Researcher: The target is a Band 7 domain-containing protein from Candida.

Target sequence: MFARSSLTLRQIQTRYIQRQLSTKPVPQFFQGVSSLPSNKIINFIPQEQQWVIERMGKFNRIAKEGPHFIYPLVEKIRQIHSLKESVLEIPPHNCITSEQDDITIDGVAWLKTTDPYKATYNIDDANFAIGELAQTTMRTEIGNLKFADVIQGRKALNEKIRDVINEAASNWGVECIRYEIKDISKI

Starting binder: GREAFIRLFRRLMDDDIKEMDKARRALDEIDRSGDNDRDKRRKAERALRDAEDDYLILRRILMRSLAKQ

Predicted complex (target, then binder):
């Protein structure tokens, strides 16, 4: 691998590091369990949850609803996943239309975990990743549309964003059931 | 699969690069023409910053997701 230009490379690398994920906090609405329960020997799992159990630091099983034995010292609850539909708010962000209109837009994604194993092990923070996919896709798609088309084609845009999210999220064991653009305003 | 996942992220990152180049050309045109419209410059600078952030975040998500698989 080689640099495109010594000045450009150094500037790009510096900006990458300084502008890393710290510059775009994504508001996340998490409806799962806020903390892991203590490792009790007998645990009762509610119908709407599945628990990822590790044994000696490795994946062991997915525990479904009902009573379960979890052996202290050798097993631990790695993560608890809610099977209920949850809501992820996409923060207000700026887009530019094909006619150079500067707009602010936000949205909401309805998500659901379909594979607790993938949701635990294939990504650190699926909600953050999905939020970024939504923002990037919205910015790109709106860049190809006139403002009137954004307003009139809102439903098609929702479906496109949902499809893009699902293309990635299946790898993370998450399904986007629905995506909705909320507010659209010119700056 | 894995191939489709990588293609999706490459496409999204390439779109961000195009937006960065578009914003850079807009800033170069402002500098070359001597246009002092502060709002136009501010818009282009924000567009550049947003595209750069999108690219960097997508790249990080891709790299970390692939490392776990």
């Amino acid at each position: 691998m080689f640099a495109r230009s010594s000045l450009t490379l150094r500037q790009i690398q510096t900006r990458y590091i300084q502008r890393q994920l710290s510059t775009k906090p994504v508001p996340q609405f998490f409806q799962g369990v806020s903390s892991l329960p203590s490792n009790k020997i007998i645990n009762f799992i509610p119908q709407e949850q599945q628990w990822v159990i590790e044994r000696m630091g490795k994946f062991n099983r997915i525990a479904k609803e009902g009573p379960h034995f979890i052996y202290p010292l050798v097993e631990k609850i790695r993560q608890i996943h809610s099977l209920k539909e949850s809501v992820l708010e996409i923060p207000p962000h700026n887009c530019i239309t094909s006619e150079q209109d500067d707009i602010t837009i936000d949205g909401v994604a309805w998500l659901k975990t379909t594979d607790p194993y993938k949701a635990t092990y294939n990504i650190d923070d699926a909600n953050f990743a999905i939020g970024e996919l939504a923002q990037t896709t919205m910015r790109t798609e709106i860049g190809n549309l006139k403002f009137a088309d954004v307003i009139q084609g809102r439903k098609a845009l929702n479906e496109k964003i949902r499809d893009v999210i699902n293309e990635a999220a299946s790898n993370w064991g998450v399904e986007c059931i629905r995506y909705e653009i909320k507010d659209i305003s010119k700056i | 699969g894995r191939e489709a996942f990588i293609r999706l992220f490459r496409r999204l990152m390439d779109d961000d690069i195009k937006e960065m180049d578009k914003a850079r050309r807009a800033l170069d045109e402002i500098d070359r023409s001597g246009d002092n419209d502060r709002d136009k410059r501010r818009k282009a600078e924000r567009a550049l910053r947003d595209a750069e952030d999108d690219y960097l975040i997508l790249r990080r998500i891709l790299m970390r997701s692939l490392a776990k698989q």

Modeller: All structures and binding effects here are model predictions, and experiments might show something different.

Researcher: The first trial is D15T, in the binder's first helix, where D15 rests against target T140. Is the binder predicted to get stickier?

Modeller: No, about equally sticky, so the starting design remains the incumbent. Threonine keeps the T140 contact, which suggests it needs no negative charge.

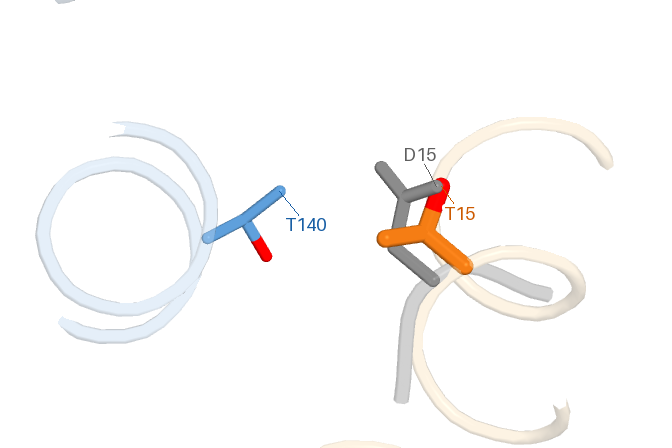
D15T beside target T140, with the old side chain gray, the new one orange and target residues blue. Dashes in these pictures mark polar contacts in a single prediction; some don't hold up in repeat predictions, and the text doesn't count them.

Researcher: Binder L12 only grazes target L133 and T137. Verdict on L12K?

Modeller: Neutral, as predicted. Lysine lies against target V164, and its long carbon stem may stand in for leucine.

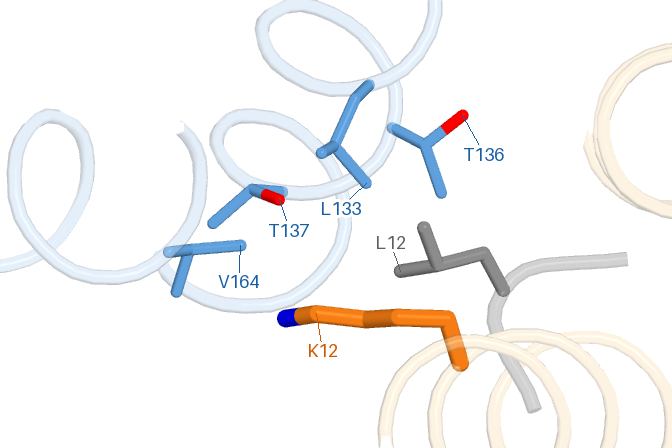
L12K with target L133, T136, T137 and V164.

Researcher: In the binder's second helix, I57 sits against target F128 and E132. Is I57E good or bad for predicted binding?

Modeller: Very bad. The binder no longer has a reliable placement, so there are no new contacts to trust. Glutamate probably sacrifices hydrophobic packing while bringing a negative charge close to E132.

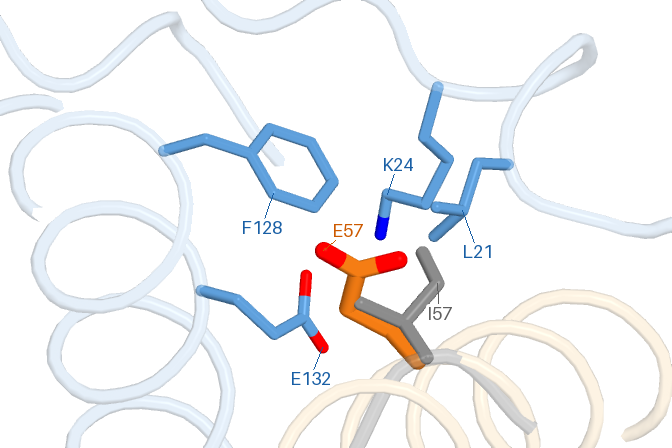
I57E laid onto the earlier pose, with target L21, K24, F128 and E132.

Researcher: Binder L56 leans on target Y16. What happens to binding with L56W?

Modeller: It's predicted to be roughly unchanged. Tryptophan finds no lasting partner on the target, so the Y16 contact seems dispensable.

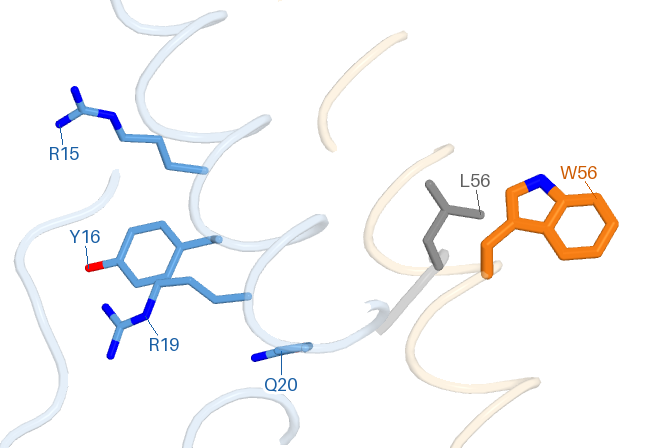
L56W with target R15, Y16, R19 and Q20.

Researcher: Binder D50 lies against target R139. What does D50I do to affinity?

Modeller: It lowers the predicted affinity. Isoleucine still meets R139, but the binder shifts. A wholly nonpolar side chain may be a poor neighbour for that arginine.

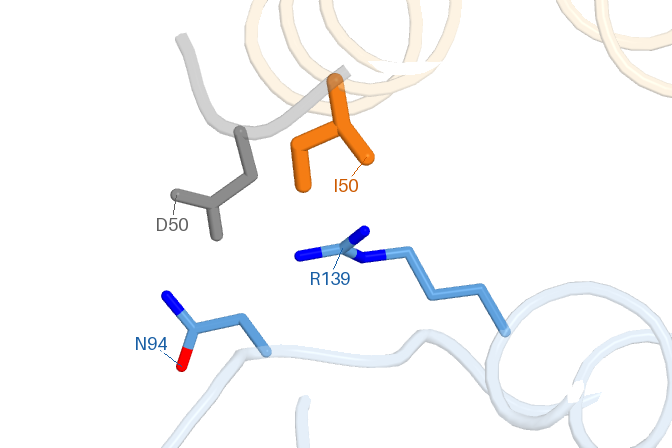
D50I with target N94 and R139.

Researcher: Binder L8, in the first helix, nestles against target E167 and A168. How does L8R alter the interaction?

Modeller: The modelled interaction is greatly diminished. Arginine reaches target V164 and forms a salt bridge with E167, but leaves A168, and binder S65 loses its hydrogen bond to the target's N122 backbone. The ion pair apparently cannot replace a compact hydrophobic fit.

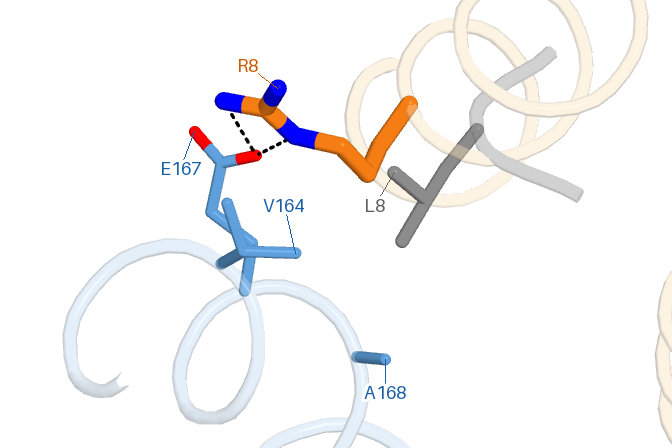
L8R with target V164, E167 and A168.

Researcher: Back to binder L56, on target Y16. Does L56A make the binder stickier?

Modeller: No, it's expected to be about as sticky. Alanine just brushes target I12. With larger and smaller side chains both tolerated, this position seems to contribute little.

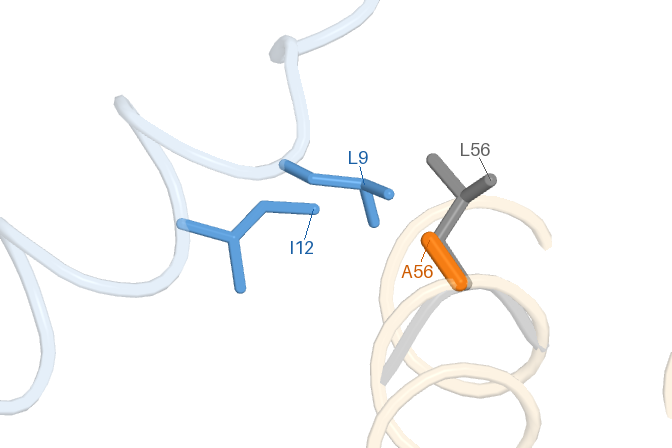
L56A with target L9 and I12, the old binder laid onto the new pose.

Researcher: Binder S65 hydrogen-bonds to target W172 and the backbone of N122. Verdict on S65D?

Modeller: Detrimental, by prediction. Aspartate bonds to target N171 but gives up both original partners, and binder K68 loses touch with target Y121. Serine's small hydroxyl can both donate and accept hydrogen bonds, whereas charged aspartate only accepts, which may explain the loss.

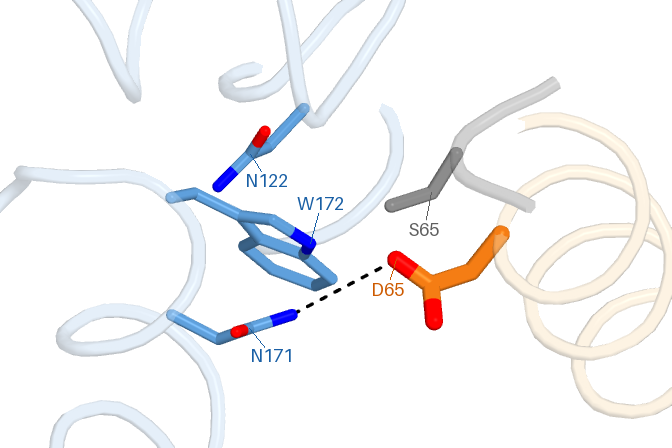
S65D with target N122, N171 and W172.

Researcher: Binder A4 makes only glancing contact with target E167. Good or bad for binding: A4F?

Modeller: The prediction is very bad. The ring settles against E167 and the binder moves. There may be too little room for it in the original arrangement.

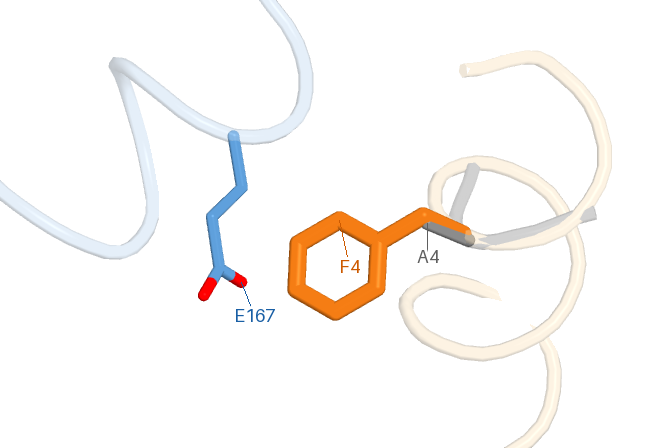
A4F with target E167, the old binder laid onto the new pose.

Researcher: Binder F5 contacts target A168, N171 and W172. What happens if we go with F5W?

Modeller: Predicted binding gets much weaker. Tryptophan keeps those partners, but binder L8 slips from target E167 and A168 toward V164, and binder D15 leaves target T140. The bigger ring probably disturbs how the first helix sits.

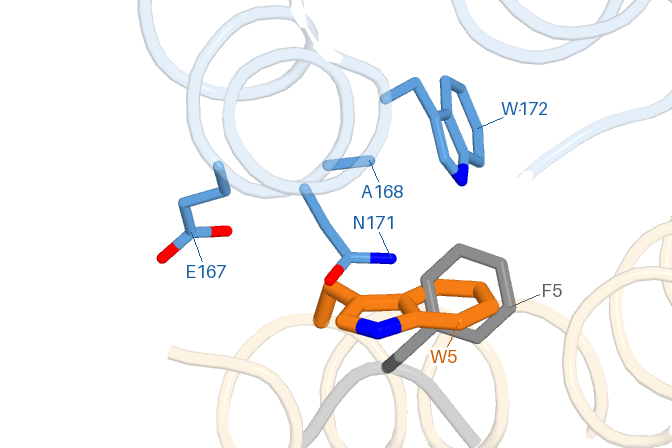
F5W with target E167, A168, N171 and W172.

Researcher: Binder A26, in the first helix, has no consistent contact with the target. What does A26I do to affinity?

Modeller: It raises the predicted affinity, and this design becomes the incumbent. Isoleucine only skims target Q100. Elsewhere, binder R60 gains contact with target Y16, while binder K43 comes away from target D102. These contacts don't clearly explain the gain.

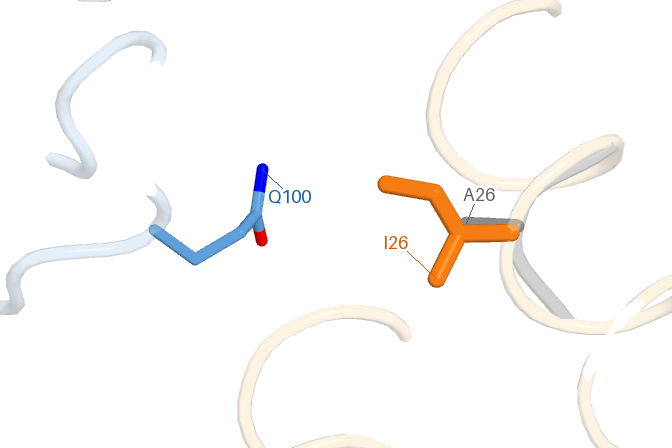
A26I with target Q100, the old binder laid onto the new pose.

Researcher: The next trial combines L8V, R49F, D53G and R59T. Binder L8 touches target E167 and A168, R49 sits against the like-charged target R15, D53 forms a salt bridge with target R19, and R59 grazes target Q13. How is the interaction altered?

Modeller: Its predicted strength is essentially unaltered, so the incumbent stays. Valine keeps leucine's partners. F49 meets target L7 and R15, and bonds to R15 through its backbone. G53 hardly reaches R15 and R19, and T59 has no regular partner. Binder D54 takes up a salt bridge with target R19. Gains and losses could be cancelling.

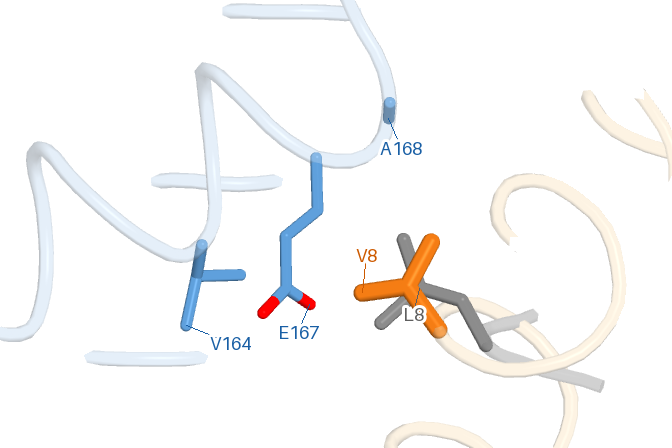
L8V with target V164, E167 and A168.

Researcher: Binder E19, in the first helix, lightly touches target T140 and N144. Does E19L make the binder stickier?

Modeller: Yes, it's predicted to be stickier, and the new incumbent carries both A26I and E19L. The binder repositions, with leucine against target R139 and T140. It likely suits the nonpolar parts of those side chains better than glutamate does.

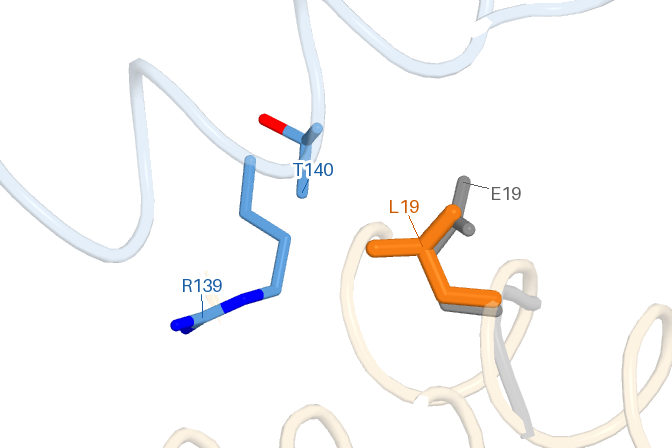
E19L with target R139 and T140, the old binder laid onto the new pose.

Researcher: Now F5L, D16S, D50N and L58R together. Binder F5 touches target A168, N171 and W172, and D16 hydrogen-bonds to target T136. Binder D50 has a salt bridge with target R139 by now, and L58 rests on T136. Verdict?

Modeller: Beneficial in the prediction, and all four join the incumbent. The binder shifts again. L5 keeps target A168 and N171 but not W172, and S16 merely brushes T140. N50 stays against R139 and hydrogen-bonds to target N94. R58 still lies on T136 and hydrogen-bonds to its side chain, its backbone and T140. That network plausibly helps, since arginine is a versatile donor, but no replacement can be credited separately.

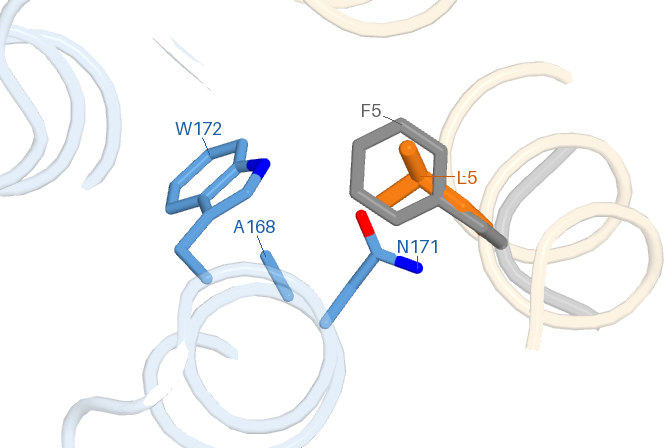
F5L with target A168, N171 and W172, the old binder laid onto the new pose.

Researcher: Next come R46L, E52Q, L56A and K68A, all in the second helix. Binder R46 touches target N94 and I96 and pairs with D102. E52 meets target I12, and L56 meets target I12, Q13 and Y16. K68 lies along target Y121 to D124, with a salt bridge to D124 and the like-charged R78 nearby. Good or bad?

Modeller: Neither, for predicted binding, and the incumbent stands. L46 retains target I96, A68 retains N122 and I123, and Q52 and A56 lose dependable contact. Binder I61 gains target E132 and L133. The lost salt bridges may matter little, or the other changes may offset them.

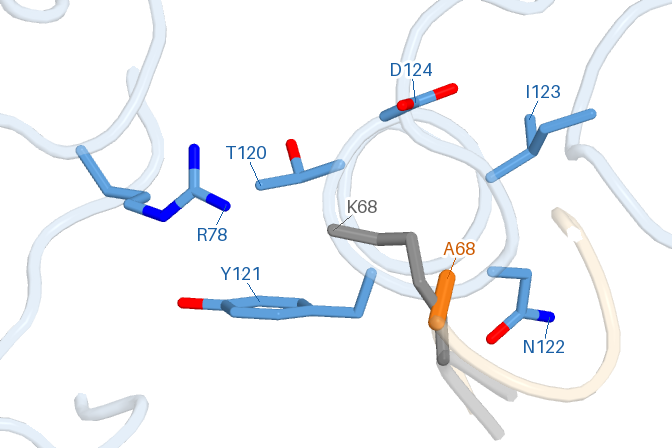
K68A with target R78, T120, Y121, N122, I123 and D124.

Researcher: Binder N50 hydrogen-bonds to target N94 and touches R139. What happens with N50Y?

Modeller: Computed binding stays roughly the same, so asparagine is kept. Tyrosine loses the hydrogen bond but spreads over target N94, C95, I96 and R139, which may compensate. Unlike the isoleucine tried here, it also has a polar group.

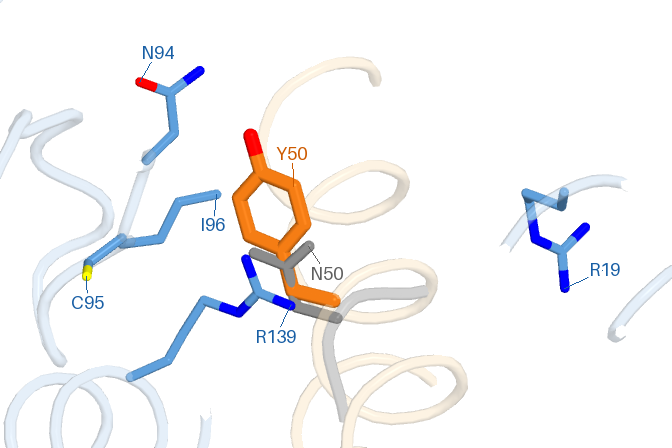
N50Y with target R19, N94, C95, I96 and R139.

Researcher: Binder R11 forms a salt bridge with target E167. What does R11K do to affinity?

Modeller: Nothing meaningful; predicted affinity holds steady and the incumbent is unchanged. Lysine makes no persistent target contact, so that salt bridge appears to add little.

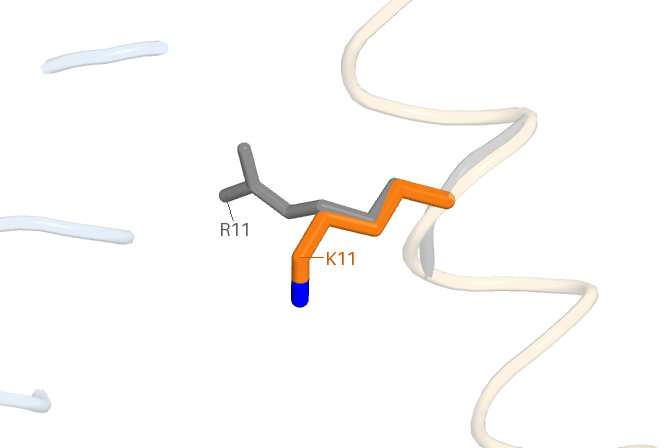
R11K, with the old binder laid onto the new pose and no target residue near enough to draw.

Researcher: Which design is best overall?

Modeller: The one carrying F5L, D16S, E19L, A26I, D50N and L58R. It is predicted to bind far better than the start, with a confidently modelled interface.

Final binder: GREALIRLFRRLMDDSIKLMDKARRILDEIDRSGDNDRDKRRKAERALRNAEDDYLIRRRILMRSLAKQ

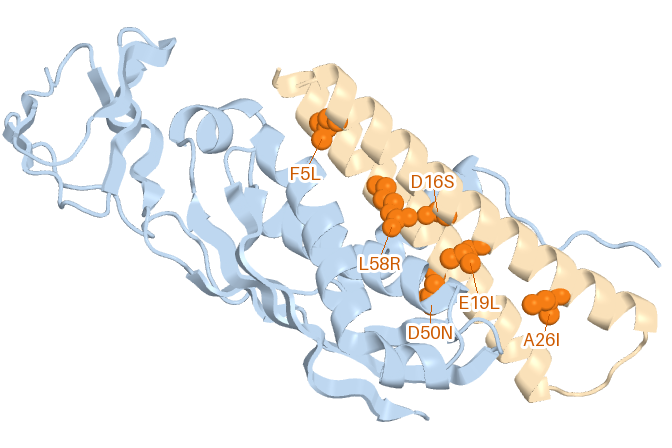
The final complex, with the target pale blue, the binder pale orange and side chains that differ from the start as orange spheres.

Researcher: What does this target want from a binder?

Modeller: The predictions favor moderately sized hydrophobic side chains at binder positions 5 and 8, against the target helix bearing E167, A168 and N171, with a small residue at 4. Binder F9 and I61 add hydrophobic contact with target W172, though neither is varied. They also favor isoleucine at 57 near target E132, leucine at 19 against target T140 and, for unclear reasons, isoleucine at 26.

Among polar contacts, they favor serine at 65, bonded to target W172 and the N122 backbone. Position 50, beside target N94 and R139, seems to prefer a side chain with a polar group. Arginine at 58 bonds to target T136 and T140, although its benefit is predicted only as part of a group. Binder positions 11, 12, 15 and 56 tolerate the replacements tried, and a salt bridge alone is a poor guide to predicted affinity.

The changes to avoid, by these predictions, are a bulky ring at 4, tryptophan at 5, arginine at 8, isoleucine at 50, and a negative charge at 57 or 65.